The target was a putative pterin-4-alpha-carbinolamine dehydratase.

Target sequence: MDFTQKKCVSCEAGGDPLPDSEVQKNLASIPNWELDGKMIHREFEFQDFKDAMIFVNKVADLAESEGHHPDITIHWNKVRLDLWTHSMNGLSENDFIIASKIGKI

Starting nanobody, numbered sequentially along the chain: EVQLVESGGGLVQTGDSLRLSCAASGSTGRFSNAAWFRQAPGKQRELVARVGVFNTTKYADFAKVRFTISRDTAKQTVYLQMSSLRPEDTAVYYCAVAFGVRTYWGQGTQVTVSS

All structures were computed, and every statement about binding is a prediction drawn from a modeled interface, not a measurement.

The first candidate carried N33S, V101I and R102M, and its predicted binding was level with the starting design, which remained the baseline. In CDR1, Ser33 lost Asn33's hydrogen bond to the backbone of target Glu43. In CDR3, Ile101 still met target Phe44 and Phe55 but no longer Phe46 or Gly103, and Met102 made no lasting contact. New packing of binder Phe99 against target Glu45 and Phe46 may have compensated.

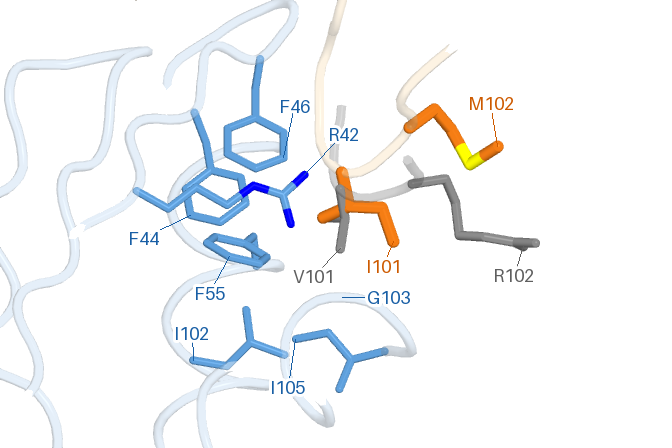
V101I and R102M near target Arg42, Phe44, Phe46 and Phe55, with old side chains in gray, new ones in orange and target residues in blue. Only one of the repeated predictions is pictured each time, with dashes for its possible hydrogen bonds; only those that persist from model to model count as bonds in the text.

The predicted effect of A35K with V53L was negative. Ala35 had grazed target Pro31, while Val53 in CDR2 had nestled against target Glu43, Phe44, Glu45 and Lys78. The candidate could not be placed reliably, so its new contacts were unknown. Either larger side chain might have crowded the interface.

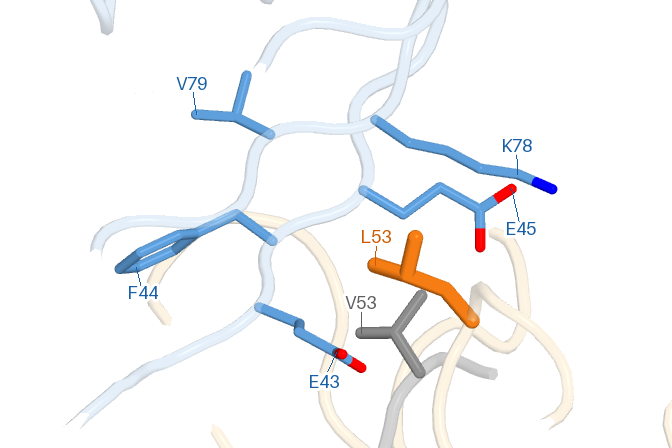
V53L beside target Glu43, Phe44, Glu45 and Lys78.

The CDR1 candidate G29S, R30K, S32G was classed as affinity-enhancing in the model. Lys30 still lay against target Glu45 but lacked the arginine's salt bridge, Gly32 gained a backbone hydrogen bond to Glu45, and position 29 stayed clear of the target. The pose shifted, bringing binder Phe54 against target His75, Val79 and Arg80. Glycine's backbone freedom may have allowed this, though no mutation was tested alone. All three entered the baseline.

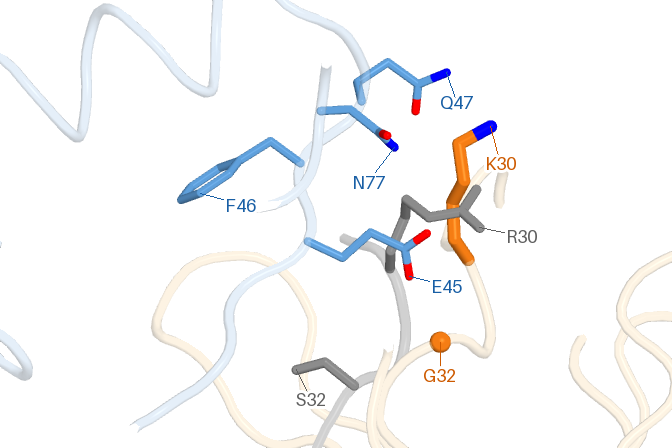
R30K and S32G near target Glu45, Phe46, Gln47 and Asn77.

As for V53P, N55D and A98D, the nanobody was predicted to bind about as well as before. Asp98 in CDR3 formed a salt bridge with target Arg42, where alanine had made no contact, and Asp55 stayed out of the interface. Pro53 filled valine's site but, having no amide hydrogen, lost the backbone hydrogen bond to target Glu43. Gain and loss may have canceled, and the baseline stood.

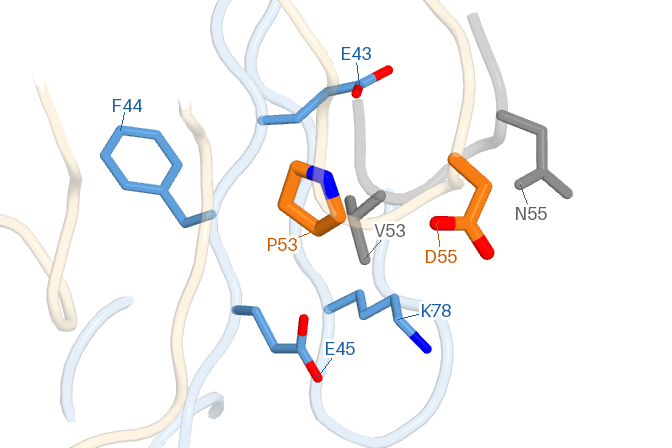
V53P and N55D near target Glu43, Phe44, Glu45 and Lys78.

With T28N, N33S and V53P, predicted engagement of the target was essentially unchanged. Asn28 lost threonine's faint contact with target Gln47, and both Ser33 and Pro53 gave up hydrogen bonds to target Glu43. Proline preserved the side-chain packing, and binder Phe37 regained target Pro31, which perhaps limited the cost. The candidate was not kept.

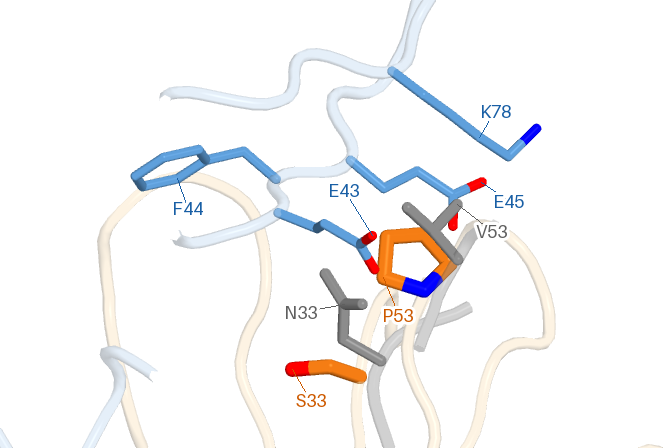
V53P and N33S beside target Glu43, Phe44, Glu45 and Lys78.

For N33S with R102P, the predicted result was a gain over the baseline. Neither new residue held a steady contact, and the hydrogen bond from position 33 to target Glu43 disappeared, so direct contacts did not explain it. Elsewhere, binder Phe37, Arg50 and Val53 settled against target Pro31, Asn32 and Phe44, respectively. Proline may have stiffened CDR3 or removed an unhelpful positive charge near target Arg42. Both mutations were carried forward.

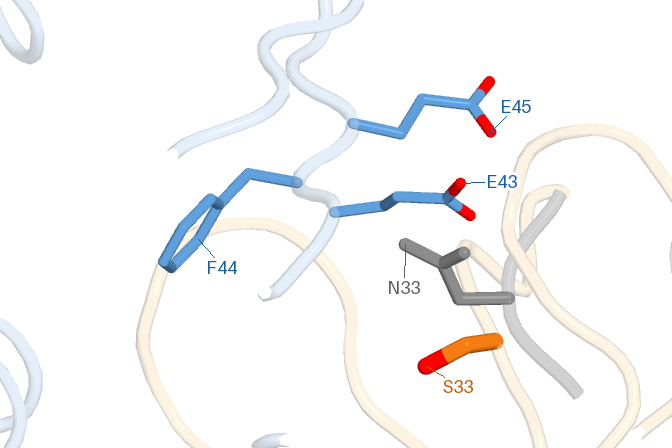
N33S near target Glu43, Phe44 and Glu45.

The effect of G52F, P102R and T103I on predicted binding was strongly negative, and no dependable pose emerged. Binder Gly52 had sat just beside target Glu43, possibly with no room for a ring. Isoleucine could not reproduce binder Thr103's hydrogen bond to target Asn32, and Arg102 undid the recent proline. Their shares in the loss could not be separated.

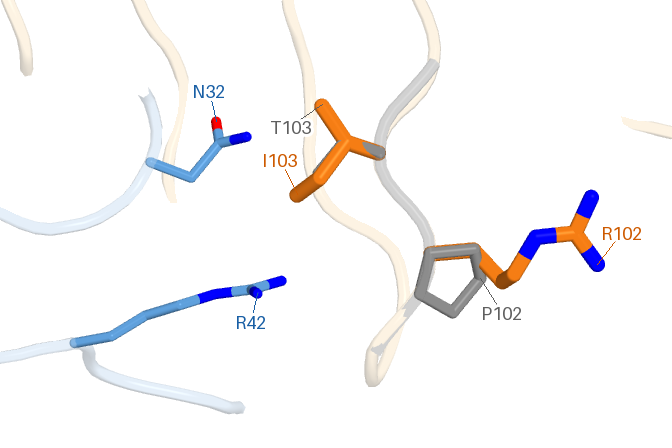
T103I and P102R near target Asn32 and Arg42.

Candidate T28D, K30R, A98D was rated affinity-preserving by prediction. Asp98 again paired with target Arg42, Arg30 leaned against target Phe46 and Gln47, and Asp28 only brushed Gln47. Binder Phe99 meanwhile came away from target Glu45 and Phe46. The added contacts brought no net advantage, so the baseline stayed.

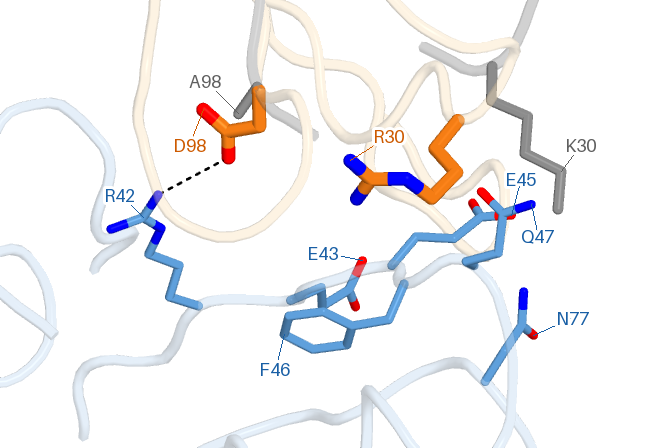
K30R and A98D near target Arg42, Glu45, Phe46 and Gln47.

With T28N and A98D, the nanobody ended up binding better in the model. Asn28 made a backbone hydrogen bond to target Gln47, which threonine had not reached, and Asp98 bridged to target Arg42. Binder Lys30 rested against target Glu45 and Phe46, and binder Val53 gained a backbone hydrogen bond to target Lys78. Each mutation had appeared in neutral candidates, so the benefit seemed to depend on the accompanying residues. This became the baseline.

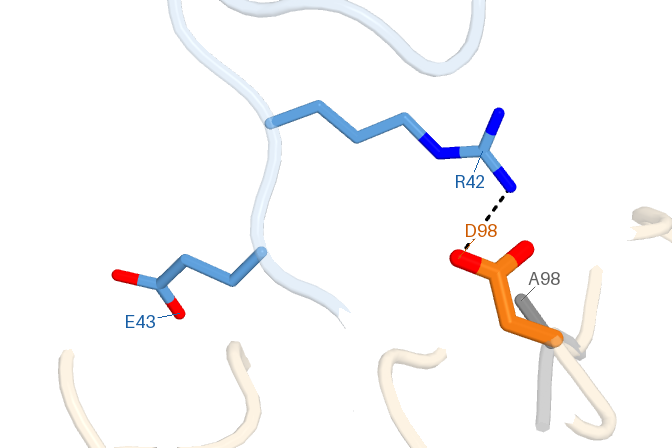
A98D beside target Arg42 and Glu43.

Predicted engagement by the F31Y, F54Y candidate waned. Tyr31 skimmed target Glu45, as phenylalanine had. In CDR2, Tyr54 kept target Glu43 and Lys78 but exchanged packing against His75 for a hydrogen bond, and binder Val53 lost its backbone bond to Lys78. The hydroxyl may have nudged the loop out of its preferred position.

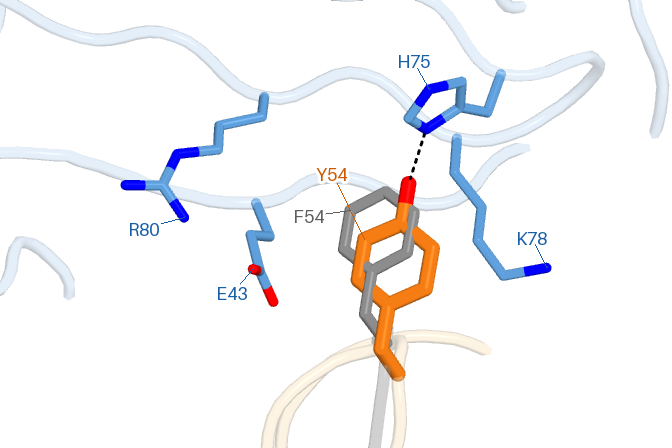
F54Y among target Glu43, His75, Lys78 and Arg80.

For F54G with G100S, the predicted result was a large loss relative to the baseline. Gly54 gave up all of the ring's contacts with target Glu43, His75 and Lys78. Ser100 in CDR3 hydrogen-bonded to the backbone of target Glu45 and pressed against Phe46, where glycine had made only light contact. Binder Asn28 and Lys30 lost their hold on target Glu45, Phe46 and Gln47, suggesting that serine displaced CDR1 while CDR2 was losing an anchor.

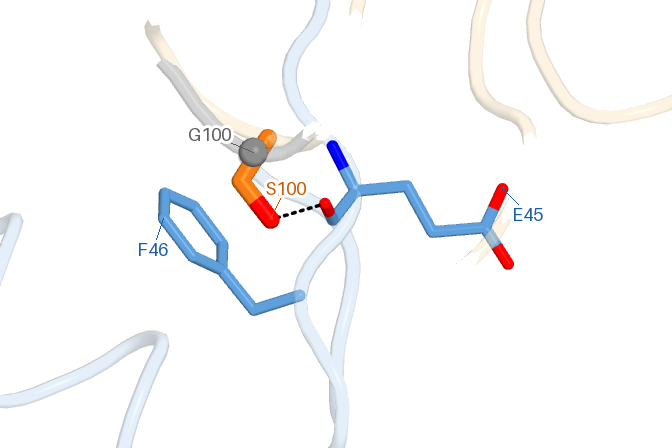
G100S beside target Glu45 and Phe46.

The predicted effect of F31Y with G100A was strongly negative. Tyr31 again changed little, while Ala100 met target Phe46. Binder Lys30 lost Phe46, and the backbone bonds from binder Asn28 and Val53 to target Gln47 and Lys78 disappeared. The resemblance to the serine candidate suggested that even a methyl group at position 100 was too much.

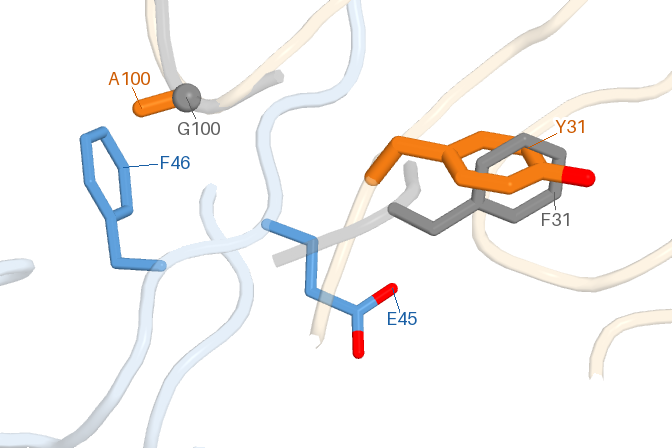
G100A and F31Y near target Glu45 and Phe46.

Candidate K30H, V101H was predicted to be sharply affinity-lowering. His30 kept lysine's partners and added a hydrogen bond to the backbone of target Gln47, although binder Asn28 lost its own. His101 hydrogen-bonded to the backbone of target Ile102 and Gly103 but abandoned valine's contacts with target Phe44 and Phe46. A polar ring probably suited this hydrophobic pocket poorly, despite the new bonds.

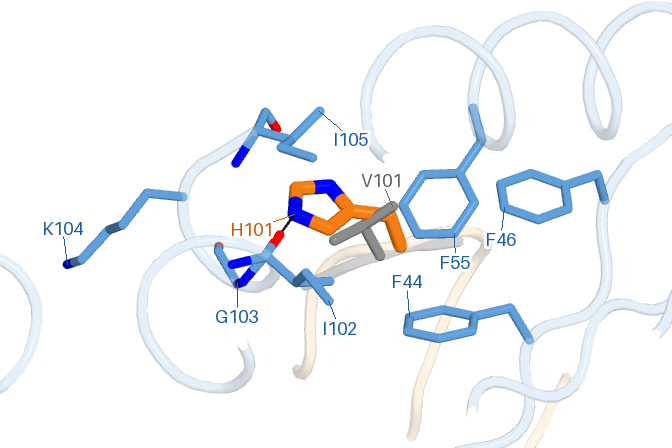
V101H among target Phe44, Phe46, Phe55, Ile102, Gly103 and Ile105.

As for T56V, D98F and P102F, the nanobody was expected to bind far worse, and its position on the target was uncertain. Binder Thr56 and Pro102 had only grazed target Glu43 and Arg42, respectively, whereas Asp98 had supplied the salt bridge to Arg42. Losing that charge while adding two bulky rings to CDR3 was a plausible cause.

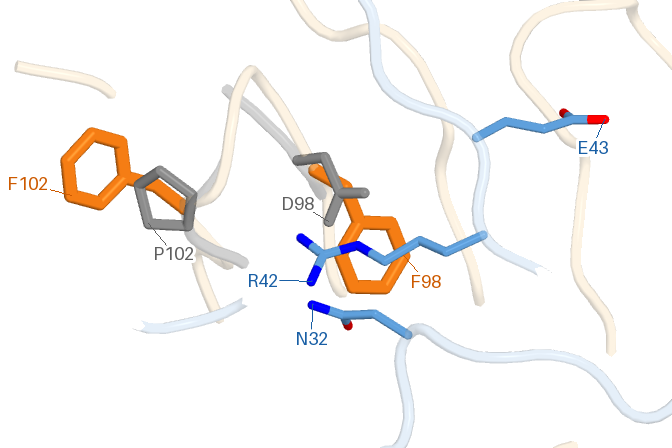
D98F and P102F near target Asn32, Arg42 and Glu43.

With F54Y and T103I, modeled engagement fell steeply. Tyr54 again hydrogen-bonded to target His75, and binder Val53 again lost its bond to target Lys78. Ile103 touched target Asn32 but could not make threonine's hydrogen bonds to Asn32 and Arg42. The drop exceeded that of the earlier F54Y candidate, hinting that the threonine hydroxyl mattered.

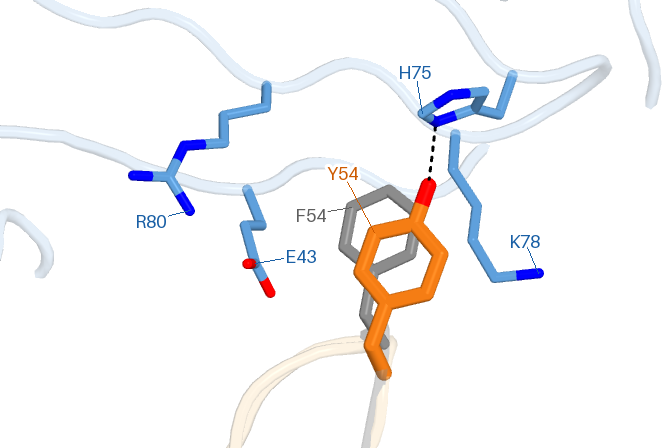
F54Y beside target Glu43, His75, Lys78 and Arg80.

For F54M with T56D, the prediction was a large loss against the baseline. Met54 retained only target Lys78 of the ring's partners, and Asp56 put a negative charge next to target Glu43, where threonine had been neutral. Thinner packing and repulsion probably outweighed a new salt bridge between binder Lys30 and target Glu45.

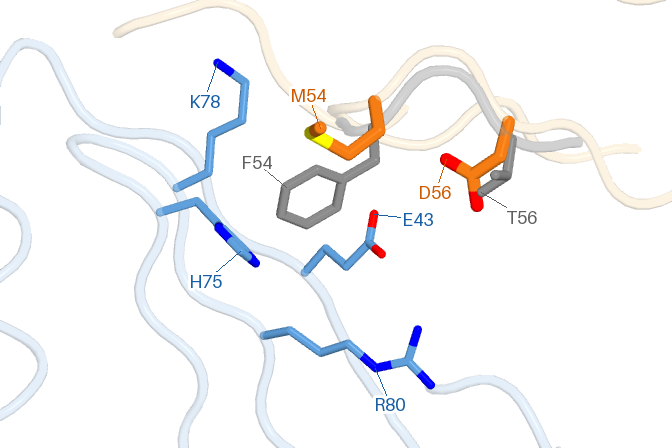
F54M and T56D near target Glu43, His75, Lys78 and Arg80.

The effect of S29A with D98L on predicted binding was strongly negative, with no trustworthy pose. Ser29 had scarcely reached target Gln47, so replacing Asp98, the partner of target Arg42, was the likelier cause. Alanine had been tolerated at position 98 earlier, so leucine's hydrophobic bulk may have hurt along with the missing charge.

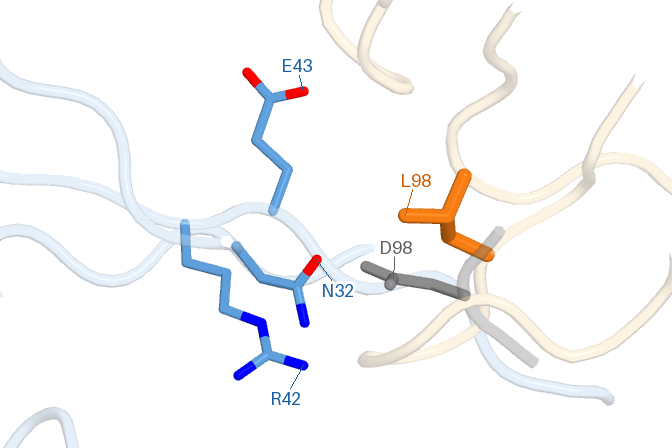
D98L near target Asn32, Arg42 and Glu43.

The best design overall was the baseline set by the T28N, A98D candidate. It carried T28N, G29S, R30K, S32G, N33S, A98D and R102P, had a confidently modeled interface, and was predicted to bind far better than the starting nanobody.

Final sequence: EVQLVESGGGLVQTGDSLRLSCAASGSNSKFGSAAWFRQAPGKQRELVARVGVFNTTKYADFAKVRFTISRDTAKQTVYLQMSSLRPEDTAVYYCAVDFGVPTYWGQGTQVTVSS

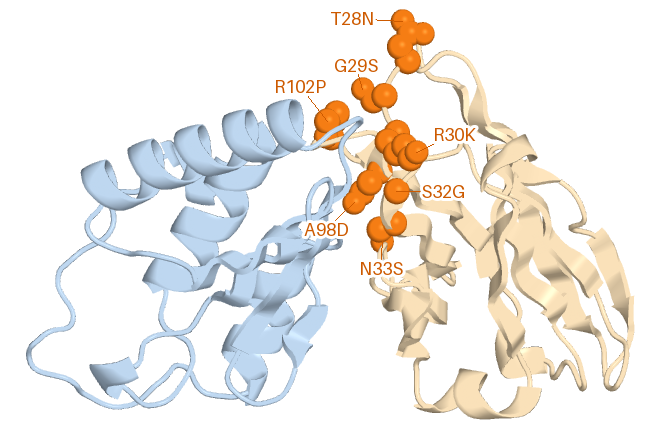
The whole final complex, with the target in pale blue, the binder in pale orange and side chains that differ from the start as orange spheres.

Overall, the predictions favored a binder that followed the target's strand from Arg42 to Glu45, with an anchor on either side. Binder Val101 offered a compact hydrophobic side chain to target Phe44, Phe46, Phe55 and Gly103, and binder Phe54 laid a plain aromatic ring against target Glu43, His75 and Lys78. Both Val101 and Val53 made backbone hydrogen bonds to the strand. Isoleucine at 101 and proline at 53 were tolerated in combination with other mutations, without a gain.

Around that core, the predictions favored an acid at binder position 98 facing target Arg42 and a hydroxyl at 103 for target Asn32 and Arg42. Binder Asn28 and Lys30 covered the target from Glu45 to Gln47, Arg50 and Lys58 supplied positive charges for target Glu34, and framework residues Phe37 and Trp105 lay against target Pro31. Gly32 and Pro102 of the binder arrived with predicted gains, perhaps by shaping the loops.

The predictions disfavored candidates that enlarged binder Gly52 or Gly100, added bulk at 35 and 53, replaced Phe54, put histidine at 101 or large hydrophobic residues at 98 or 103, or set an acid beside target Glu43. Because mutations always came in groups, these preferences remained inferences, and extra hydrogen bonds did not rescue candidates that disturbed the existing fit.